Biochemist: Which surface does this nanobody cover on its target, a Bacillaceae protein containing an RNA polymerase sigma-70 region 2 domain?

Target: MQFEQLATQYTPMIHRIMNKLHIYKNKEDYHQIGLIALWEAHTKFDSAKGAFPPYAYSYIQGRILNALTKDAAFSDKPS

Starting binder: EVQLVESGGGVVQPGGSLRLSCVASRITVEKRFMAWYRQTPGNQRDWLATIFIGGPILYADSVKGRFTVSRDNAKNTVYLQMNSLRPEDTALYYCRDLTDGYWGQGTLVTVSS

Predicted complex (target, then binder):
Amino acid sequence: MQFEQLATQYTPMIHRIMNKLHIYKNKEDYHQIGLIALWEAHTKFDSAKGAFPPYAYSYIQGRILNALTKDAAFSDKPS
Amino acid sequence: EVQLVESGGGVVQPGGSLRLSCVASRITVEKRFMAWYRQTPGNQRDWLATIFIGGPILYADSVKGRFTVSRDNAKNTVYLQMNSLRPEDTALYYCRDLTDGYWGQGTLVTVSS
């Protein structure tokens, strides 16, 4: 339940990143990639080194960007 | 090549239960972010649940409390236990490897009296 609450809390951030990157097709896929990134950020975060929200933002954006690059190389593009 | 093969779909009465299986080849389900989706005709695929590596299982609100995901690592299989089924659960159900984006072929579930 703890991560489920975190996922709900960070869904707006994930959607903001998706909008910034112009992701309008396959949105559920990229939302799930964003949640995977949030989970990974949550497990790796070291509170001694800063605040979680900006760490999570960078981690989520990087993972979604990598997924976009992978799609552009081999498969469907947003339409 | 990676294959995900769903099975266990069928016709069931409202209130009934089904267990779907997703057998994977060429990947190890324990090391993947695995998910279940469903699709009704004319609509996009709807996300149902995701198993996080070393982490929790998240469920869509529409199925929370009725559906349970599990896995059997020895059989390289992910399961979807569906209870208290309703006509609106009628759909083609898909297993997906979210790590690399692979889809199964789907298994049909029909909930009808």
């Amino acid at each position: 339940m703890q991560f489920e609450q975190l996922a709900t809390q960070y869904t707006p951030m994930i959607h903001r990143i998706m909008n910034k990157l112009h992701i309008y097709k396959n949105k559920e896929d990229y939302h799930q990639i964003g949640l995977i990134a949030l989970w990974e950020a949550h497990t790796k975060f070291d509170s001694a080194k800063g605040a979680f929200p900006p760490y999570a933002y960078s981690y989520i954006q990087g993972r979604i960007l990598n997924a976009l690059t992978k799609d552009a190389a081999f498969s469907d593009k947003p339409s | 090549e990676v294959q995900l093969v769903e099975s266990g779909g069928g016709v069931v009465q409202p209130g009934g239960s089904l267990r779907l299986s997703c057998v994977a080849s060429r990947i190890t389900v324990e090391k993947r972010f695995m998910a279940w989706y469903r699709q009704t005709p004319g609509n996009q695929r709807d996300w149902l649940a995701t198993i996080f590596i070393g982490g929790p299982i998240l469920y869509a609100d529409s199925v929370k409390g009725r559906f349970t995901v599990s896995r059997d690592n020895a059989k390289n299989t992910v399961y979807l236990q569906m209870n208290s089924l309703r006509p609106e659960d009628t759909a083609l159900y898909y297993c997906r490897d979210l790590t690399d984006g692979y889809w199964g072929q789907g298994t049909l579930v029909t909930v009808s009296s």

Structural biologist: A mostly helical face, where the target's hydrophobic F3, L35, I36 and W39 lie among polar residues such as E4, D29, Q32 and K70. All structures and binding outcomes here are computed, not measured. Numbering is sequential along each chain and follows no antibody scheme.

Biochemist: Does I53->L/L98->Y strengthen binding?

Structural biologist: Yes, predicted binding improves, and this variant becomes the parent. In CDR2, L53 keeps the backbone hydrogen bond to target W39. In CDR3, Y98 rests against target Q32 and I36, as leucine does. These unchanged contacts don't explain the gain.

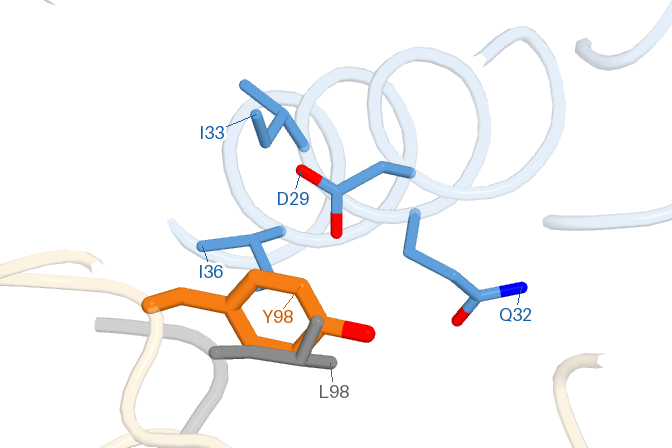
L98->Y near target D29, Q32, I33 and I36, with the old side chain gray, the new one orange and target residues blue. Only one of the repeated predictions is pictured each time, with dashes for its possible hydrogen bonds; a bond that most other predictions lack is treated as absent in the text.

Biochemist: Should F52->L/P56->V/Y98->W/T99->E go into affinity maturation?

Structural biologist: No, it is predicted to undermine binding severely. The variant has no reliable placement. In the parent, F52 and P56 cover target F3 and W39, with F52 also reaching L35 and I36. Disturbing that cover may hurt, but no edit can be singled out.

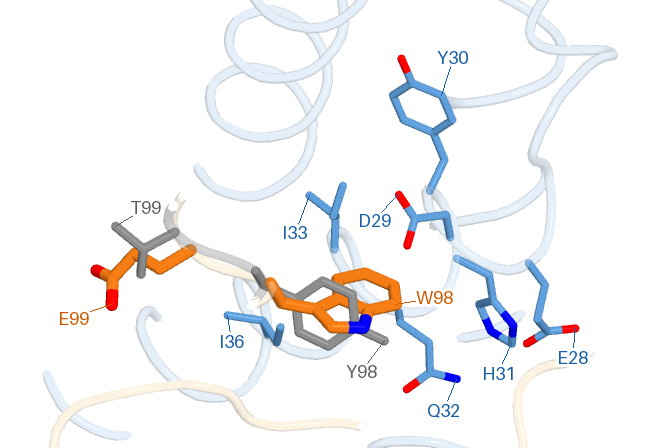
Y98->W/T99->E, laid onto the parent's pose, near target D29, Q32, I33 and I36.

Biochemist: Does R96->S make a better or a worse binder?

Structural biologist: A far worse one, by prediction. The parent's CDR3 arginine forms a salt bridge with target D29. Serine lacks both the reach and the charge, which may be why no convincing pose emerges.

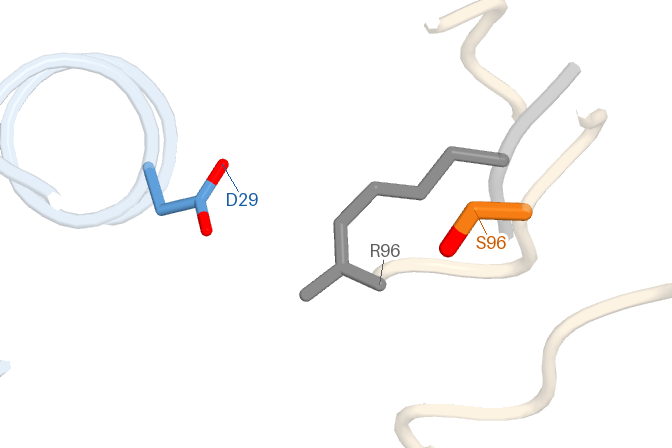
R96->S beside target D29.

Biochemist: Does P56->F/L58->I/R96->Y/Y98->I tighten binding?

Structural biologist: No, modelled binding stays about the same, so the parent stands. In a shifted pose, F56 meets target F3 and E4, I58 meets Q32 and L35, and I98 touches I36. The salt bridges to target D29 and E4 disappear, while framework Y37 and Q44 gain hydrogen bonds to target Q32 and N26. Those new contacts may offset losing the arginine.

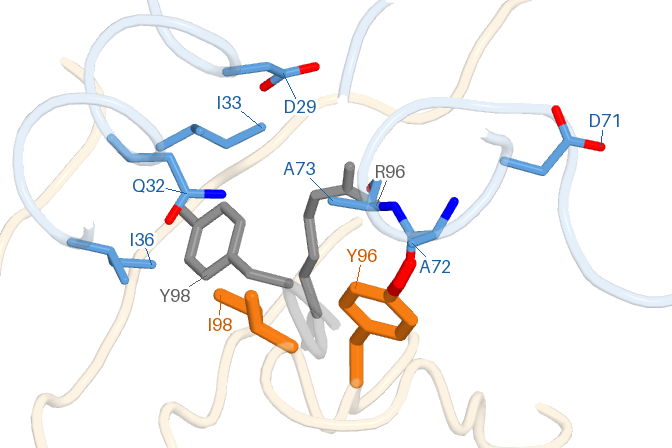
R96->Y/Y98->I with target D29, Q32, I33, I36 and D71.

Biochemist: Is T50->I/P56->A/Y98->R/T99->L worth carrying forward?

Structural biologist: No, expected binding falls sharply. The pose shifts, and I50 trades threonine's hydrogen bond to target Q32 for contact with I36. The smaller A56 loses target W39, as does the backbone hydrogen bond from binder L53. R98 gains a salt bridge to target D29 and a hydrogen bond to Q32, apparently too little compensation.

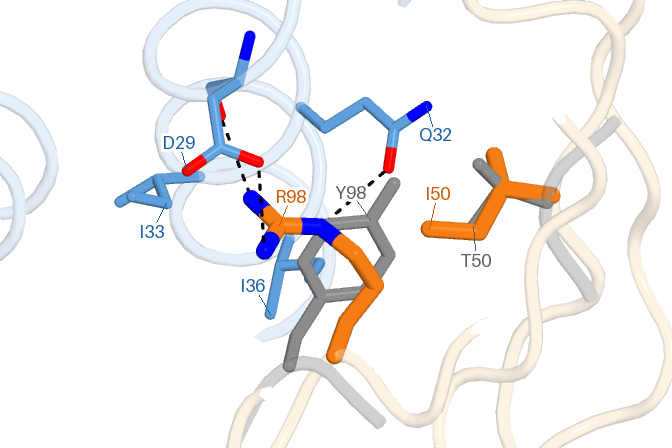
T50->I/Y98->R with target D29, Q32, I33 and I36.

Biochemist: Is the binder better or worse with F33->Y?

Structural biologist: Better in the prediction, and this becomes the parent. The CDR1 ring still lies against target I36, W39 and E40, and now hydrogen-bonds to E40. Tyrosine seems suited to this boundary between hydrophobic and acidic surface, adding a hydroxyl without giving up packing. Binder T99 also gains a backbone hydrogen bond to target K70.

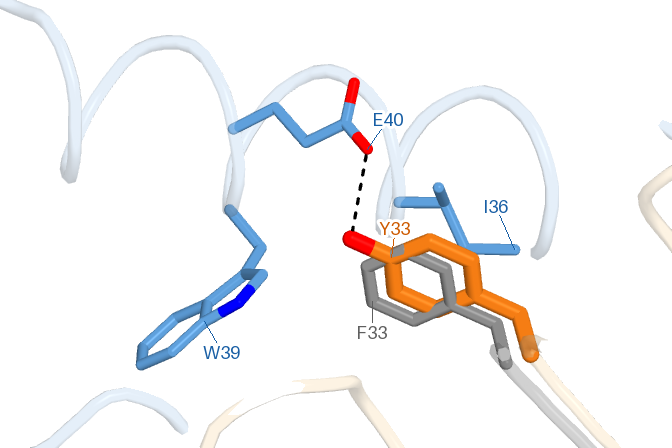
F33->Y with target I36, W39 and E40.

Biochemist: Does L53->P strengthen binding?

Structural biologist: No, computed binding gets much weaker. The backbone hydrogen bond to target W39 gives way to a glancing contact, and binder T99 loses its bond to target K70. Proline has no amide hydrogen and restricts the backbone, so it probably disrupts this CDR2 geometry.

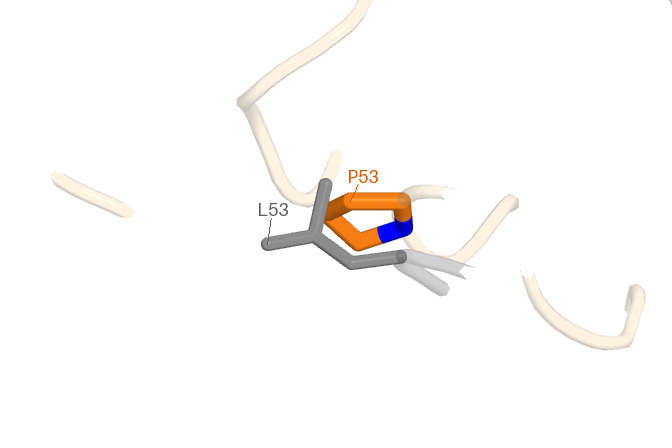
L53->P, with no target residue near enough to draw.

Biochemist: Should T50->N/R96->H/Y98->S/T99->D go into maturation?

Structural biologist: No, it is expected to weaken binding. The binder adopts a different pose, in which N50 and H96 have no lasting partners and S98 only grazes target Y57. D99 forms a salt bridge with target R16 and hydrogen bonds with K20 and Y57, seemingly a poor exchange for the old contacts around D29, Q32 and I36.

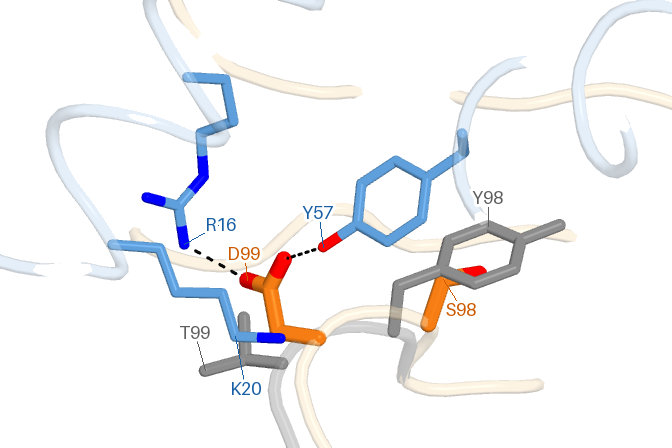
Y98->S/T99->D near target R16, K20 and Y57, with the parent laid onto the variant's pose.

Biochemist: How do you assess L53->I/Y98->V/D100->E/G101->N, better or worse?

Structural biologist: A better binder, as modelled, and the new parent. I53 keeps the backbone bond to target W39, and V98 covers target Q32, I33 and I36 without needing a ring. The longer E100 forms a salt bridge with target K70, which the parent's D100 hardly reaches, while N101 brushes target D71. Target D29 switches its salt bridge to framework R45, and binder R96 now hydrogen-bonds to D29's backbone. The credit belongs to the combination.

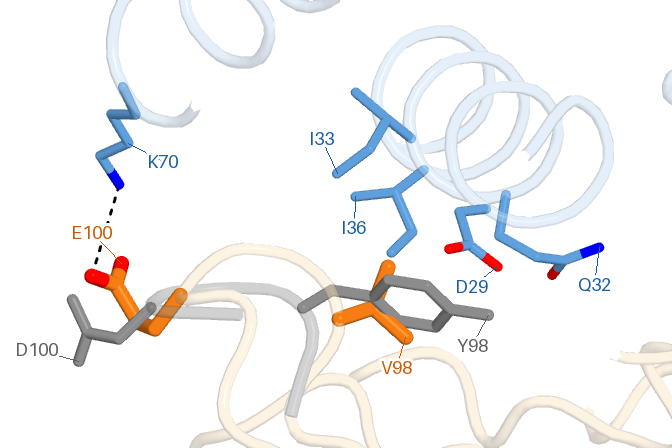
Y98->V/D100->E with target D29, Q32, I33, I36 and K70.

Biochemist: Does F52->L/L58->F improve binding?

Structural biologist: No, predicted binding drops steeply. L52 loses target L35, while F58 picks it up and leaves target E4. The pose shifts, breaking the salt bridges from binder R45 to target D29 and from binder K64 to target E4. Moving the ring within CDR2 apparently fails to preserve the fit.

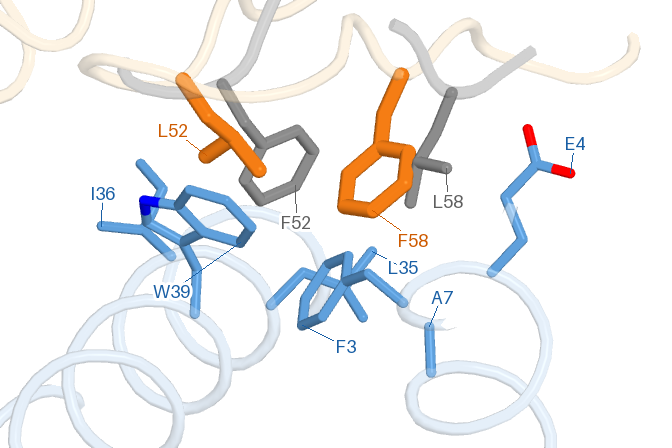
F52->L/L58->F with target F3, E4, L35, I36 and W39.

Biochemist: Does L58->R belong in maturation?

Structural biologist: No, it is predicted to damage binding badly. Arginine pairs with target E4 but gives up leucine's hydrophobic contact with F3. Binder K64 loses its own bridge to that glutamate, and binder T50 its bond to target Q32. The new charge pair seems merely to replace an existing one, at the cost of packing.

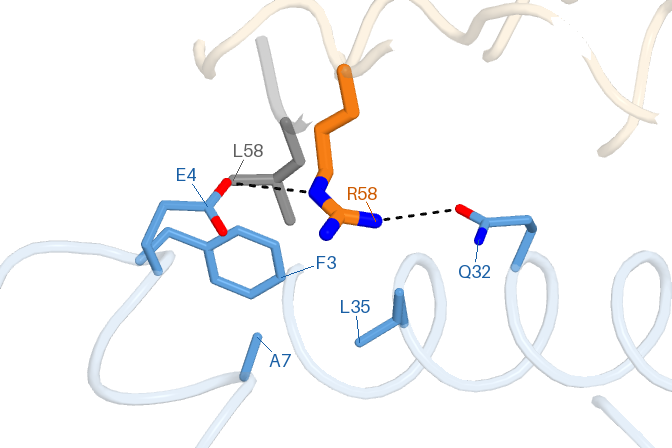
L58->R with target F3, E4, A7, Q32 and L35.

Biochemist: Would Y33->I/T50->N/R96->K/N101->Y leave the binder better or worse?

Structural biologist: Far worse, by computation. With no dependable pose, the new contacts are unknown. The edits replace the parent's hydrogen-bonding partners for target E40, Q32 and the D29 backbone all at once, a plausible cause.

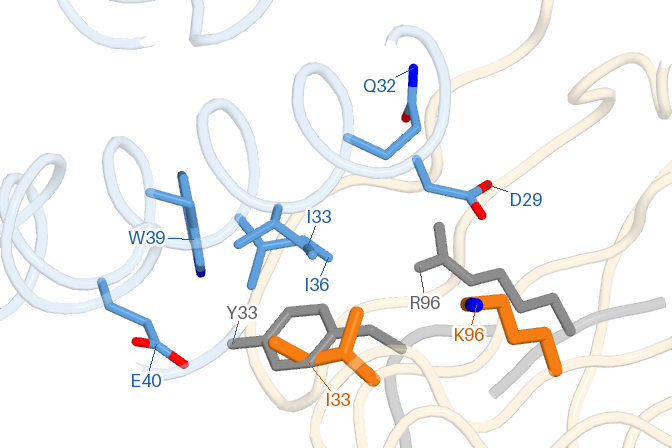
Y33->I/R96->K with target D29, Q32, I36, W39 and E40.

Biochemist: Does I53->Y/L58->H/T99->Q/N101->L strengthen binding?

Structural biologist: No, expected binding is much weaker. In the parent, L58 lies against target F3 and T99 against target I36. The more polar histidine may suit F3 poorly, but this variant's placement is too uncertain to tell.

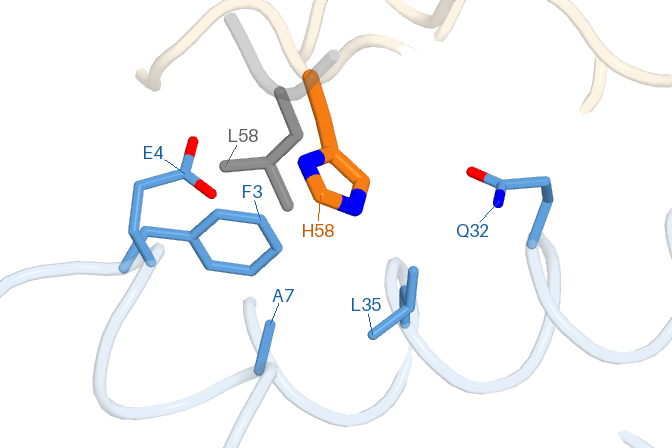
L58->H with target F3, E4, A7, Q32 and L35.

Biochemist: Should F52->Y go forward?

Structural biologist: It's optional; predicted binding is about the same, and the parent stays. Either ring covers target F3, L35, I36 and W39, and the hydroxyl gains no bond. Target E28 loses both a backbone hydrogen bond with binder W47 and an unfavorable approach by binder D46, changes that may cancel.

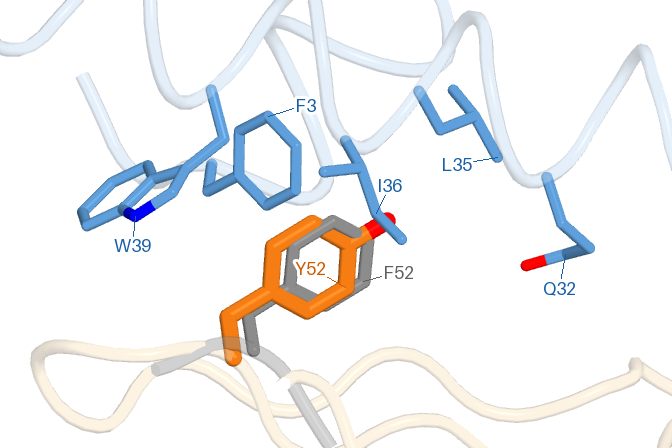
F52->Y with target F3, L35, I36 and W39.

Biochemist: Does Y33->R/I53->P/G54->Q/R96->K give a better or a worse binder?

Structural biologist: A much worse one in the prediction. No trustworthy pose emerges. The variant removes the ring lying against target I36 and W39 and repeats the proline that hurts on its own; either could contribute.

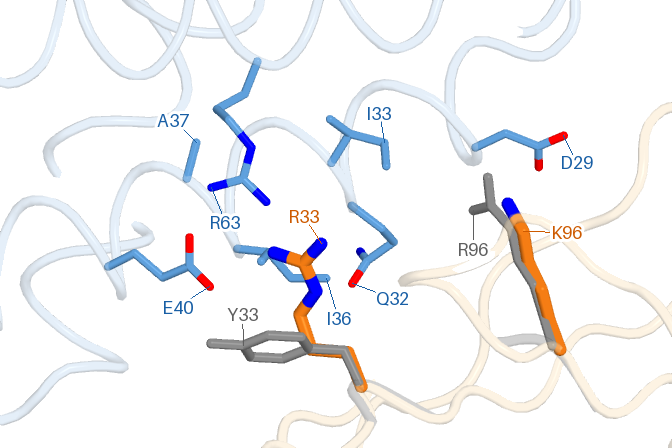
Y33->R/R96->K, laid onto the parent's pose, near target D29, I36, E40 and R63.

Biochemist: Does L58->F alone strengthen binding?

Structural biologist: No, modelled binding weakens greatly. Phenylalanine still touches target F3 and E4, but binder R45 and R96 lose their bonds to target D29, and framework W47 loses its hydrogen bond to target Q32. The extra bulk may strain the fit elsewhere.

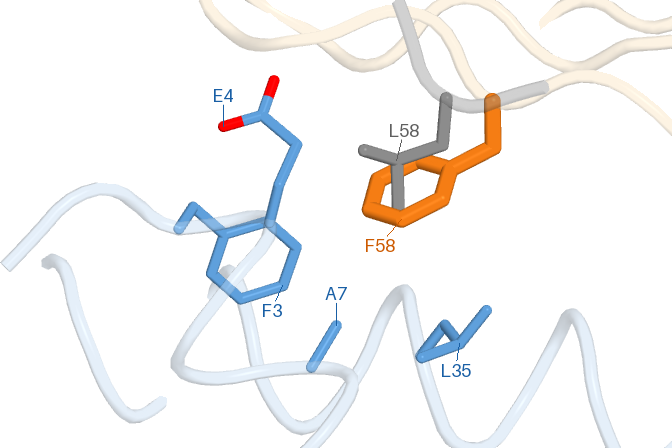
L58->F with target F3, E4, A7 and L35.

Biochemist: Which design comes out best overall?

Structural biologist: The one carrying F33->Y/L98->V/D100->E/G101->N, with position 53 back to isoleucine. Its interface is confidently modelled, and its predicted binding is far better than the starting binder's.

Final binder: EVQLVESGGGVVQPGGSLRLSCVASRITVEKRYMAWYRQTPGNQRDWLATIFIGGPILYADSVKGRFTVSRDNAKNTVYLQMNSLRPEDTALYYCRDVTENYWGQGTLVTVSS

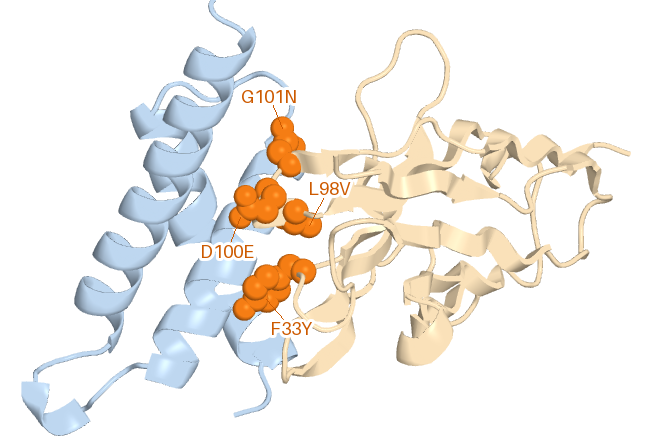
The final complex, with the target pale blue, the binder pale orange and side chains that differ from the start as orange spheres.

Biochemist: What does this target want from a binder?

Structural biologist: The predictions favor aromatic rings over target I36 and W39: tyrosine at binder position 33, which also bonds to target E40, and phenylalanine or tyrosine at 52. They favor leucine at 58 against target F3, and isoleucine or leucine at 53, preserving the backbone bond to target W39. Valine suffices at 98.

Around that core, the favored design places binder T50 and W47 at target Q32, R45 and R96 at target D29, K64 at target E4, and E100 at target K70. The predictions argue against proline at 53, arginine or phenylalanine at 58, serine at 96, and adding a salt bridge at the expense of existing packing and hydrogen bonds.